# Side-chain requirements of a minibinder designed against RimM

The starting design is a 77-residue minibinder modelled with its first helix and first strand against ribosome maturation factor RimM from Magnetococcales.

Starting design: RLYYSSEERSKRKDLFEQAREYVEEEEGDDNVAVVLYIEQKDDKTFIVYYELSNGEQREAEIELDDDYNIVKFKRIR

Target, possibly one domain of the protein: MTDTPEEWISVGRLLGPFGVKGWIRVLSHTDPPDGILDFDDWWVGRSDDGGNPQASQLRQVALLDGESHSRGIVAQLEGIDTPETARLWSGLGIWVPRSALPEPDGDAHYWADMIGCQVVEESGNGLGTVDYLFATGANDVLVVRSEDGKEKLLPFIREVVLTVDVDRKIITVCLMPGM

The two are predicted to dock like this:
């Protein structure tokens, strides 16, 4: 059992009513966007001034149905069955607890866990800190920023990234073996 | 926290993808095994480090224009 406070992950925001049966438009923060529909429950509350919310500030609602179409994501939530009710919920943020995220398979890691990690070679030589990531068609790429502000772009592949220790915030890499 | 704009991410993605294309063109598509990393030397100058299918490691210097398009490519090693 851990004493770590519940970490809430922002996954979207409720927009306005869709249709006459209480469906509501959703701005998704997940990638792909319809991944927000994979959560059985959403925690909804005010999207306030940037703090991580506390459980008492959120209302848990079941996701009853959802659709992804060319104009975005729409959802049917527990307790929202009219446009008037949907309008009252417009603008609220959507969170899930970190525990609701699926466990990563093998070498898969969430970007949020890697940002801020120290990047070191096997020798212990420091290369900098993960500043951000981007995706290509084949792999994610780490942007590692050294103290002098210069960047290294490291593909997240087995040849380069050896270990990711999210608890210690350390990523170990192999840049050019034998150099 | 420092978040780069979507434009900055797009520029780095374009750089990475272009670099692989140039490396494959220089060595032959079937001869490049992997791009190992790209290192910034100065504002618009980068070095791409890569490995050939035969295990040999190579370096190439890249110069970019303001839109992060490669305008010079020169194998160093």
């Amino acid at each position: 059992m851990t004493d770590t406070p519940e970490e809430w992950i922002s996954v979207g925001r409720l927009l306005g009513p869709f249709g006459v049966k209480g469906w509501i438009r959703v701005l998704s923060h997940t990638d792909p966007p319809d991944g927000i529909l994979d959560f059985d429950d959403w925690w909804v509350g005010r999207s306030d001034d940037g703090g991580n919310p506390q459980a008492s500030q959120l209302r848990q609602v079941a996701l009853l149905d959802g659709e992804s179409h060319s104009r975005g994501i729409v959802a049917q939530l527990e307790g929202i069955d009219t446009p008037e009710t949907a309008r009252l919920w417009s603008g609220l943020g959507i969170w899930v607890p970190r525990s609701a995220l699926p466990e990563p398979d093998g070498d898969a890691h969430y970007w949020a866990d890697m940002i801020g990690c120290q990047v070191v070679e096997e020798s212990g030589n420091g290369l900098g800190t993960v500043d951000y990531l981007f995706a290509t068609g084949a792999n994610d790429v780490l942007v590692v920023r050294s103290e002098d502000g210069k960047e290294k772009l490291l593909p997240f592949i087995r040849e380069v990234v050896l270990t990711v220790d999210v608890d210690r915030k350390i990523i170990t890499v192999c840049l050019m073996p034998g150099m | 926290r420092l978040y780069y704009s979507s434009e900055e991410r797009s520029k780095r993605k374009d750089l990475f993808e272009q670099a692989r294309e140039y490396v494959e063109e220089e060595e032959g598509d079937d001869n490049v095994a992997v791009v190992l990393y790209i290192e910034q030397k100065d504002d618009k100058t980068f070095i791409v480090y890569y490995e050939l299918s035969n295990g040999e490691q190579r370096e190439a210097e890249i110069e970019l224009d303001d839109d992060y398009n490669i305008v010079k490519f020169k194998r160093i090693r």

Strand 1 of the binder pairs with a target strand through backbone hydrogen bonds, from binder Ile38 and Gln40 to target Leu153 and Glu151 respectively. Helix 1 covers a hydrophobic surface around target Phe134, while strands 1 to 3 all reach target Met176.

All structures and binding outcomes described here are predicted by computation, not measured. Each trial mutates the best design so far, called the reference, and is compared with it. Residues numbered above 77 belong to the target, and the others to the binder unless stated otherwise.

## 1. p.Lys13Phe + p.Tyr37Trp

Lys13 in helix 1 rests on Phe134, and Tyr37 in strand 1 lies against Lys152, Leu154, Leu175 and Met176. The variant scores below the reference. Phe13 adds Ala135 and Thr136, but Trp37 keeps only the two leucines, and Tyr49 and Gln57 lose Met176. The bulky indole may fit this site poorly.

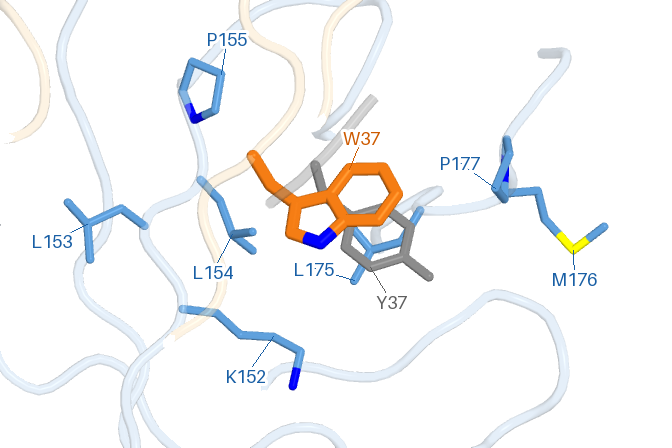
p.Tyr37Trp near Leu154, Leu175 and Met176, with the old side chain gray, the new one orange and target residues blue. Here and below, any dashes link polar atoms that lie close in one sampled model; the description keeps to bonds found in a majority of the models.

## 2. p.Arg12Asn + p.Lys41Ala

Helical Arg12 contacts Phe134 and Leu153 and forms a salt bridge with Glu151, despite the nearby positive Arg145. Lys41 in strand 1 grazes Lys150. The predicted effect is negative. In a shifted pose, Asn12 retains the packing and hydrogen-bonds to Tyr132 and Glu151, while Ala41 makes a backbone hydrogen bond to Lys150. These neutral bonds may not compensate for the salt bridge.

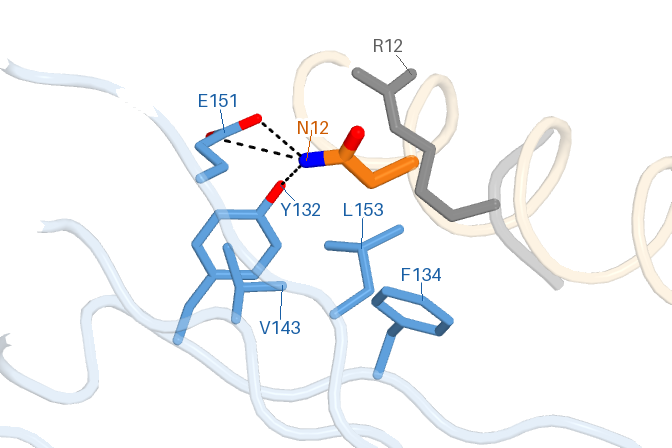
p.Arg12Asn among target Tyr132, Phe134, Glu151 and Leu153.

## 3. p.Glu39Trp + p.Tyr49Arg

Glu39 in strand 1 pairs its charge with Lys152, and Tyr49 in strand 2 leans on Met176. The calculation strongly disfavors the mutations. The binder moves, Trp39 meets Lys152 without a salt bridge, and Arg49 only brushes Leu175 and Met176. Losing a charge pair and aromatic packing together probably explains the result.

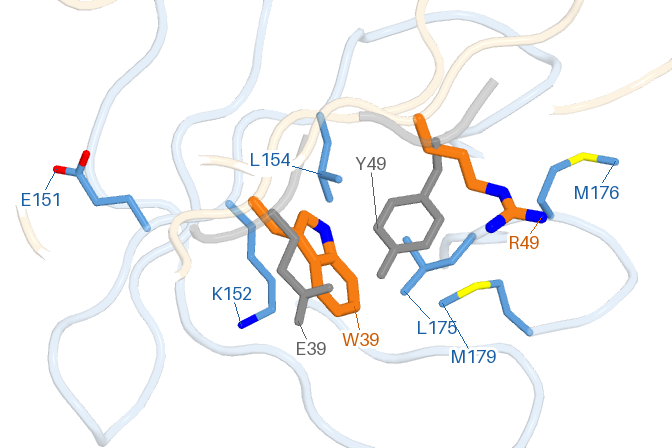
p.Glu39Trp + p.Tyr49Arg with target Lys152, Leu175 and Met176.

## 4. p.Glu39Met + p.Gln40Asp

Next to the bridge between Glu39 and Lys152, Gln40 lies against Lys150 and Glu151 and hydrogen-bonds to the latter's backbone. A large predicted loss follows. No reliable pose emerges, so new contacts cannot be assigned. Methionine lacks the negative charge, however, and aspartate cannot donate glutamine's side-chain hydrogen bond and might repel Glu151.

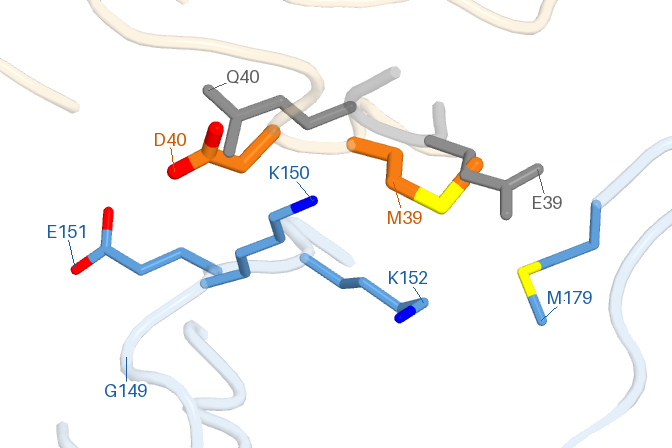
p.Glu39Met + p.Gln40Asp with target Lys150, Glu151 and Lys152.

## 5. p.Leu15Glu + p.Glu39Pro

Leu15 in helix 1 touches Leu153, while Glu39 engages Lys152. This pair is predicted to be severely damaging, and the binder cannot be placed with confidence. Proline probably distorts the pairing strand besides removing the salt bridge, and Glu15 would bring charge to a hydrophobic contact.

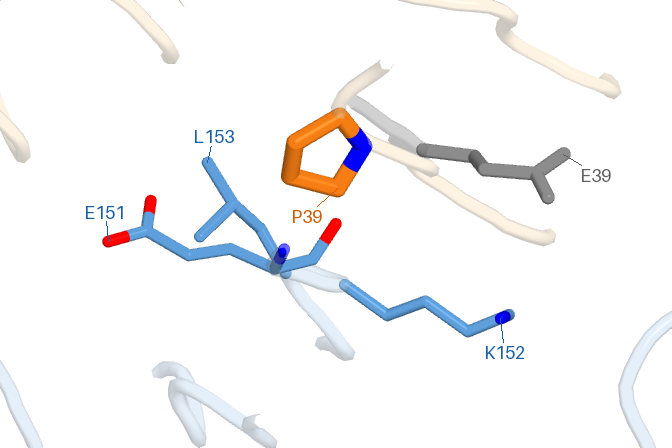
p.Glu39Pro near target Lys152, with the variant superimposed on the earlier design's pose.

## 6. p.Leu15Phe + p.Lys41His

In the reference, Leu15 sits against Leu153 and Lys41 scarcely reaches Lys150. The variant scores about level and is not retained. Phe15 and His41 reproduce those contacts, suggesting that position 15 accepts a larger hydrophobic group without profiting from it.

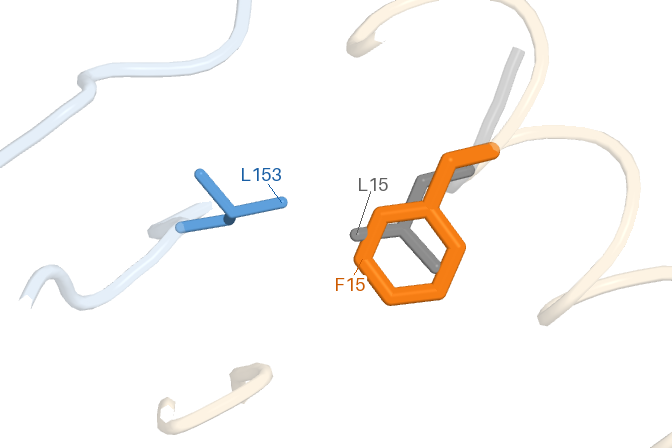
p.Leu15Phe beside target Leu153, with the old binder superimposed on the new pose.

## 7. p.Leu36Ile + p.Lys41Asn

Along strand 1, Leu36 contacts Met176 and Lys41 skims Lys150. The variant scores far below the reference. Ile36 makes only marginal contacts with Pro155, Val160 and Leu175, and Asn41 gains a backbone hydrogen bond to Lys150. The pose changes, adding contacts at the binder's N terminus but separating Lys13 from Phe134 and Tyr37 from Lys152. The contacts do not readily explain so large an effect.

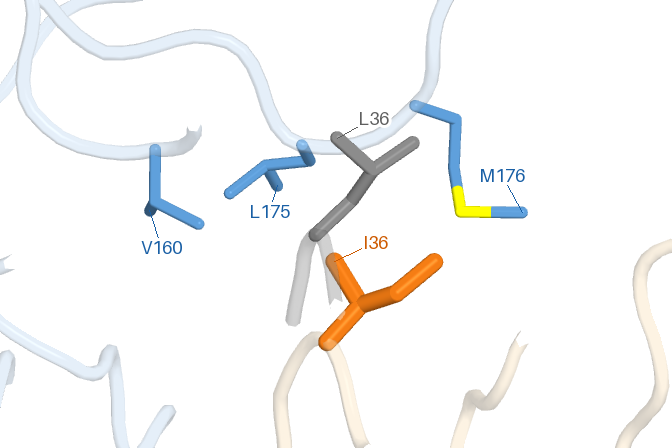
p.Leu36Ile with target Val160, Leu175 and Met176.

## 8. p.Phe16Trp + p.Ala33Lys

Phe16 in helix 1 occupies a patch formed by Phe134, Val141, Leu153 and Pro155, whereas Ala33 in strand 1 has no stable target contact. The result is a predicted gain, and the variant becomes the reference. Trp16 keeps the whole patch and extends to Thr136, while Lys33 just reaches Glu159. Broader aromatic coverage is the likelier cause, although the two mutations are not tested separately.

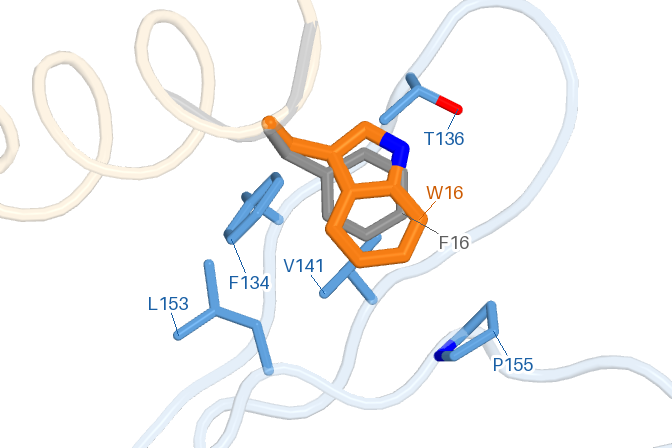
p.Phe16Trp among target Phe134, Thr136, Val141, Leu153 and Pro155, with the old binder superimposed on the new pose.

## 9. p.Val34Arg + p.Tyr49Leu

Val34 in strand 1 lightly touches Ile157 and Glu159, and Tyr49 rests on Met176. The pair is disfavored by the calculation. Arg34 packs more fully against both neighbors and forms a salt bridge with Glu159, but the binder shifts, Leu49 hardly reaches the target, and Tyr37 and Gln57 lose Met176. The lost packing may outweigh the new charge pair.

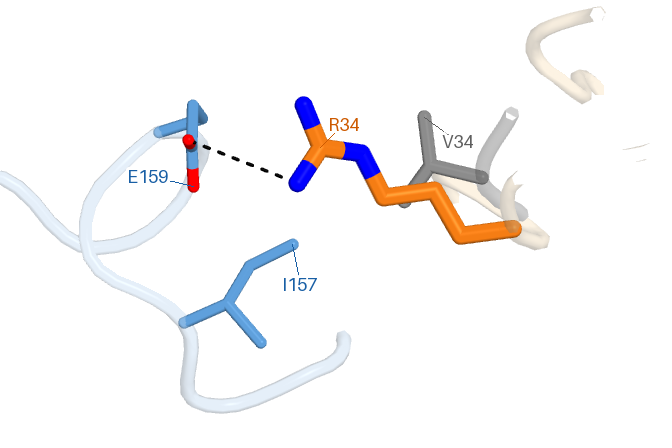
p.Val34Arg beside target Ile157 and Glu159.

## 10. p.Trp16Val + p.Tyr49Val

Trp16 spans the hydrophobic patch beneath the helix, and Tyr49 contacts Met176. Shortening both is predicted to be damaging. In an altered pose, Val16 retains only Phe134 and Thr136, and Val49 has no persistent contact. Valine seems too small to stand in for these rings, though each site's share is unknown.

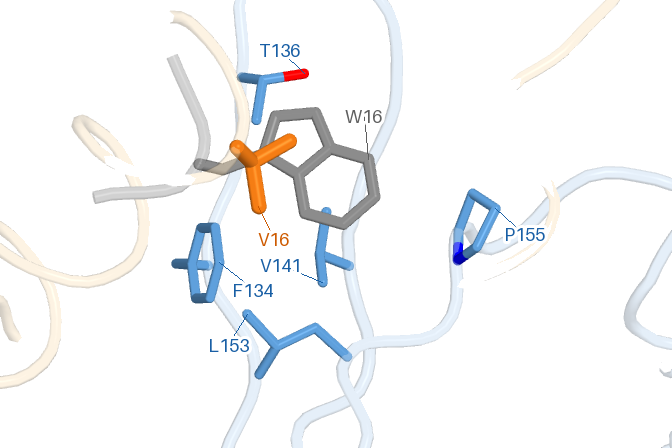
p.Trp16Val with target Phe134, Thr136, Val141, Leu153 and Pro155.

## 11. p.Arg1Tyr + p.Leu36Asn

Arg1, in the N-terminal loop, grazes target Asp49, and Leu36 now lies against Met176 and Pro177. The mutations are predicted to be tolerated, with no clear change, and the reference stands. The pose adjusts, Tyr1 holds no contact, and Asn36 only skims Pro155, Val160, Leu175 and Pro177. Close hydrophobic packing at position 36 therefore appears dispensable.

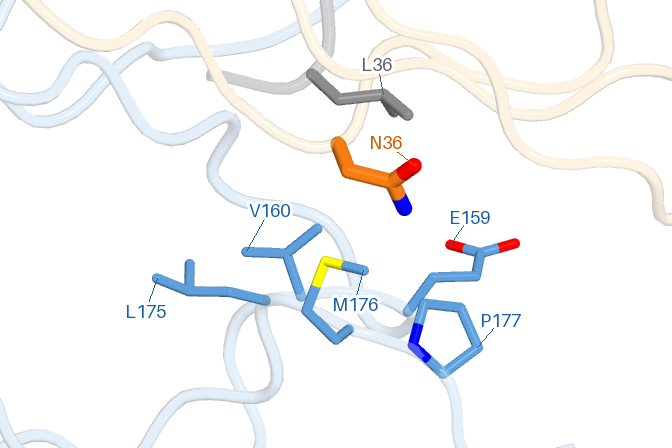
p.Leu36Asn with target Val160, Leu175, Met176 and Pro177.

## 12. p.Glu51Leu + p.Gln57Asn

Glu51 in strand 2 brushes Pro177. Gln57 in strand 3 hydrogen-bonds to that proline's backbone and contacts Met176 and Met179. The predicted effect is roughly neutral, so neither mutation is kept. Leu51 disengages, Asn57 is left just touching Pro177 and Met179, and Tyr37 loses Met176. These contacts near the target's C terminus probably contribute little.

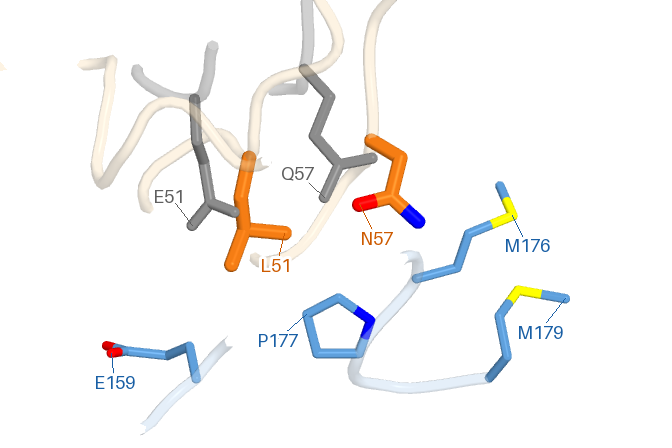
p.Glu51Leu + p.Gln57Asn near target Met176, Pro177 and Met179.

## 13. p.Lys13His + p.Ile38Tyr

Lys13 lies on Phe134, and Ile38 pairs its backbone with Leu153. The predicted effect is strongly negative. Yet His13 keeps Phe134, Tyr38 preserves the backbone bond, and both Tyr38 and Phe46 gain packing against Leu153. The contacts leave the loss unexplained, although a ring at position 38 might crowd the strand junction.

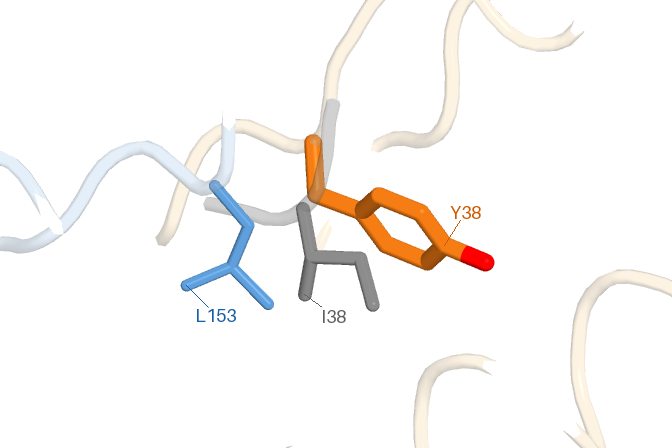
p.Ile38Tyr beside target Leu153.

## 14. p.Glu8Ser + p.Leu36Val

Glu8 in helix 1 has a glancing contact with Tyr132, while Leu36 meets Met176 and Pro177. The calculation shows no clear preference, leaving the reference in place. Ser8 disengages and Val36 contacts Leu175. As the binder shifts, Trp16 loses Thr136 and both Tyr37 and Tyr49 lose Met176. New contacts from the binder's N terminus, including a salt bridge between Arg1 and Asp140, may compensate.

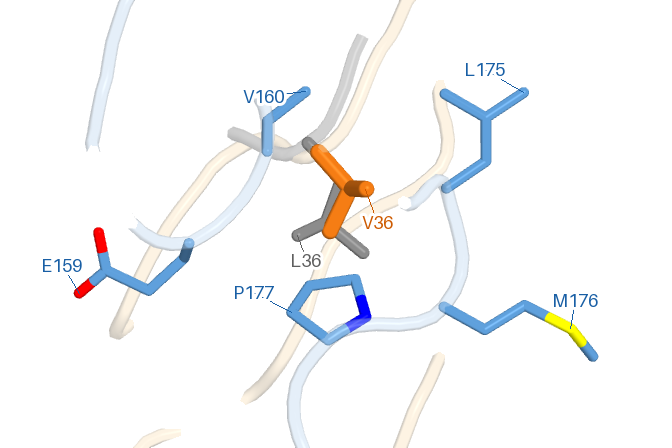
p.Leu36Val with target Leu175, Met176 and Pro177.

## 15. p.Tyr37Val + p.Ile38Leu

Tyr37 covers Leu154, Leu175 and Met176, beside the backbone bond between Ile38 and Leu153. The mutations produce a large predicted loss. In the displaced pose, Val37 reaches only Leu154, although Leu38 keeps the bond and packs against Leu153. Valine may be too short at position 37, and position 38 may prefer isoleucine's strand-favoring, β-branched shape.

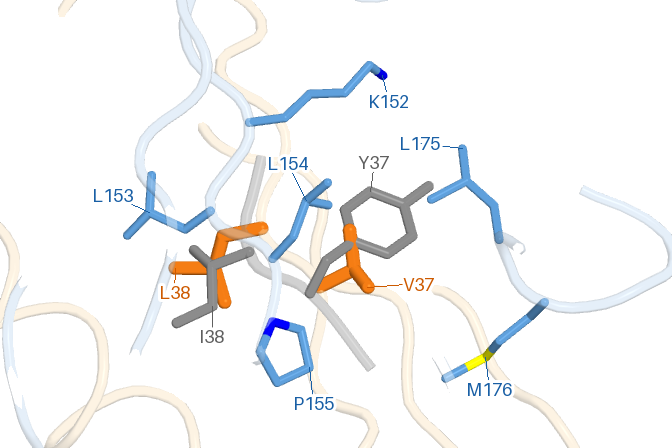
p.Tyr37Val + p.Ile38Leu with target Leu153, Leu154, Leu175 and Met176.

## 16. p.Tyr3Lys + p.Gln40Tyr

Tyr3, in the N-terminal loop, brushes target Ser47. Gln40 contacts Lys150 and bonds to the Glu151 backbone through both its main chain and its side chain. The variant scores below the reference. Lys3 finds no lasting partner, and Tyr40 keeps the packing and strand pairing but loses the side-chain bond. That loss, with reduced packing of Glu39 against Lys152, is a plausible cause.

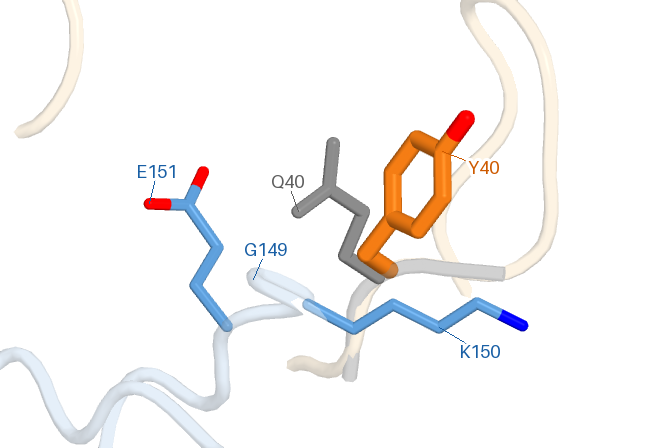
p.Gln40Tyr beside target Gly149, Lys150 and Glu151.

## 17. p.Arg1Gln + p.Lys13Gly

Arg1 is in slight contact with target Asp49, and Lys13 rests against Phe134. The variant scores about the same as the reference and is set aside. Gln1 makes no stable contact and Gly13 scarcely meets Phe134, which suggests that neither original side chain is essential.

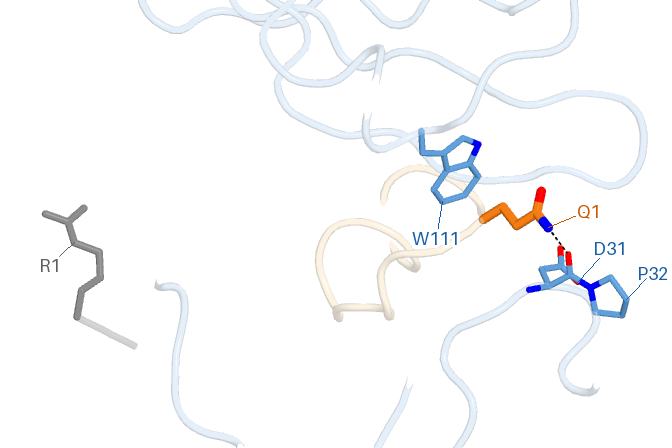
p.Arg1Gln with target Asp31, Pro32 and Trp111, the old binder superimposed on the new pose.

## 18. p.Tyr37Met + p.Phe46Trp

Tyr37 contacts Leu154, Leu175 and Met176, while Phe46 in strand 2 has no consistent target contact. The pair is predicted to be advantageous and is carried forward. With a shift in pose, Met37 lies against Lys152, Leu154 and Met179, and Trp46 reaches Glu151 and Leu153. Arg12 and Ile38 also close onto Leu153. Fuller burial of that leucine and the flexibility of methionine may both help, but their effects cannot be separated.

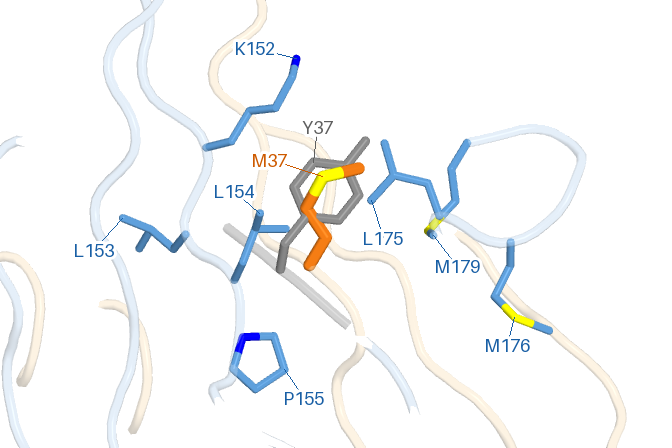
p.Tyr37Met among target Lys152, Leu154, Leu175, Met176 and Met179.

## The final design and the preferences of RimM

The best design carries p.Phe16Trp + p.Ala33Lys + p.Tyr37Met + p.Phe46Trp. It scores far above the starting design, and its interface is modelled with confidence.

Final design: RLYYSSEERSKRKDLWEQAREYVEEEEGDDNVKVVLMIEQKDDKTWIVYYELSNGEQREAEIELDDDYNIVKFKRIR

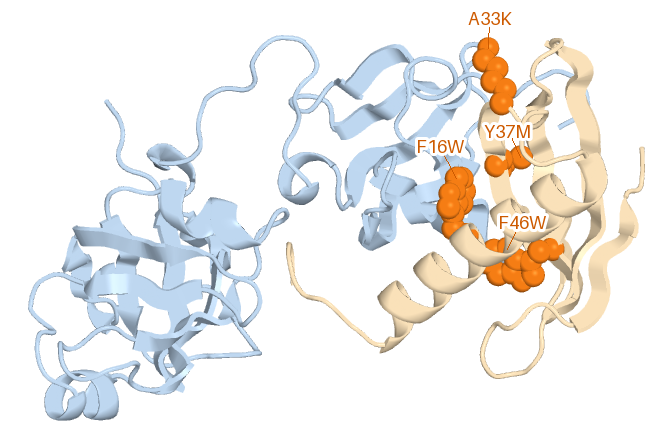
The final complex, with the target pale blue, the binder pale orange and side chains that differ from the start as orange spheres.

The predictions favor a binder that pairs with the target strand from Glu151 to Leu153 and covers the hydrophobic surface on either side. Along that pairing they favor isoleucine at position 38, glutamate at 39 opposite Lys152, and glutamine at 40 to bond with the Glu151 backbone. Around it they favor arginine at 12 to pair with Glu151, large aromatics at 16 and 46 over Leu153, a long, flexible hydrophobic chain at 37, and tyrosine at 49. Because mutations come in pairs, these individual preferences remain inferences.

Positions 1, 8, 51 and 57 appear permissive, and position 36 gives mixed results. The calculations disfavor variants that remove the salt bridge at 12 or 39, put proline in the pairing strand, shrink 16 or 37 to valine, place tryptophan at 37, or replace Ile38, Gln40 or Tyr49, even when new contacts form elsewhere.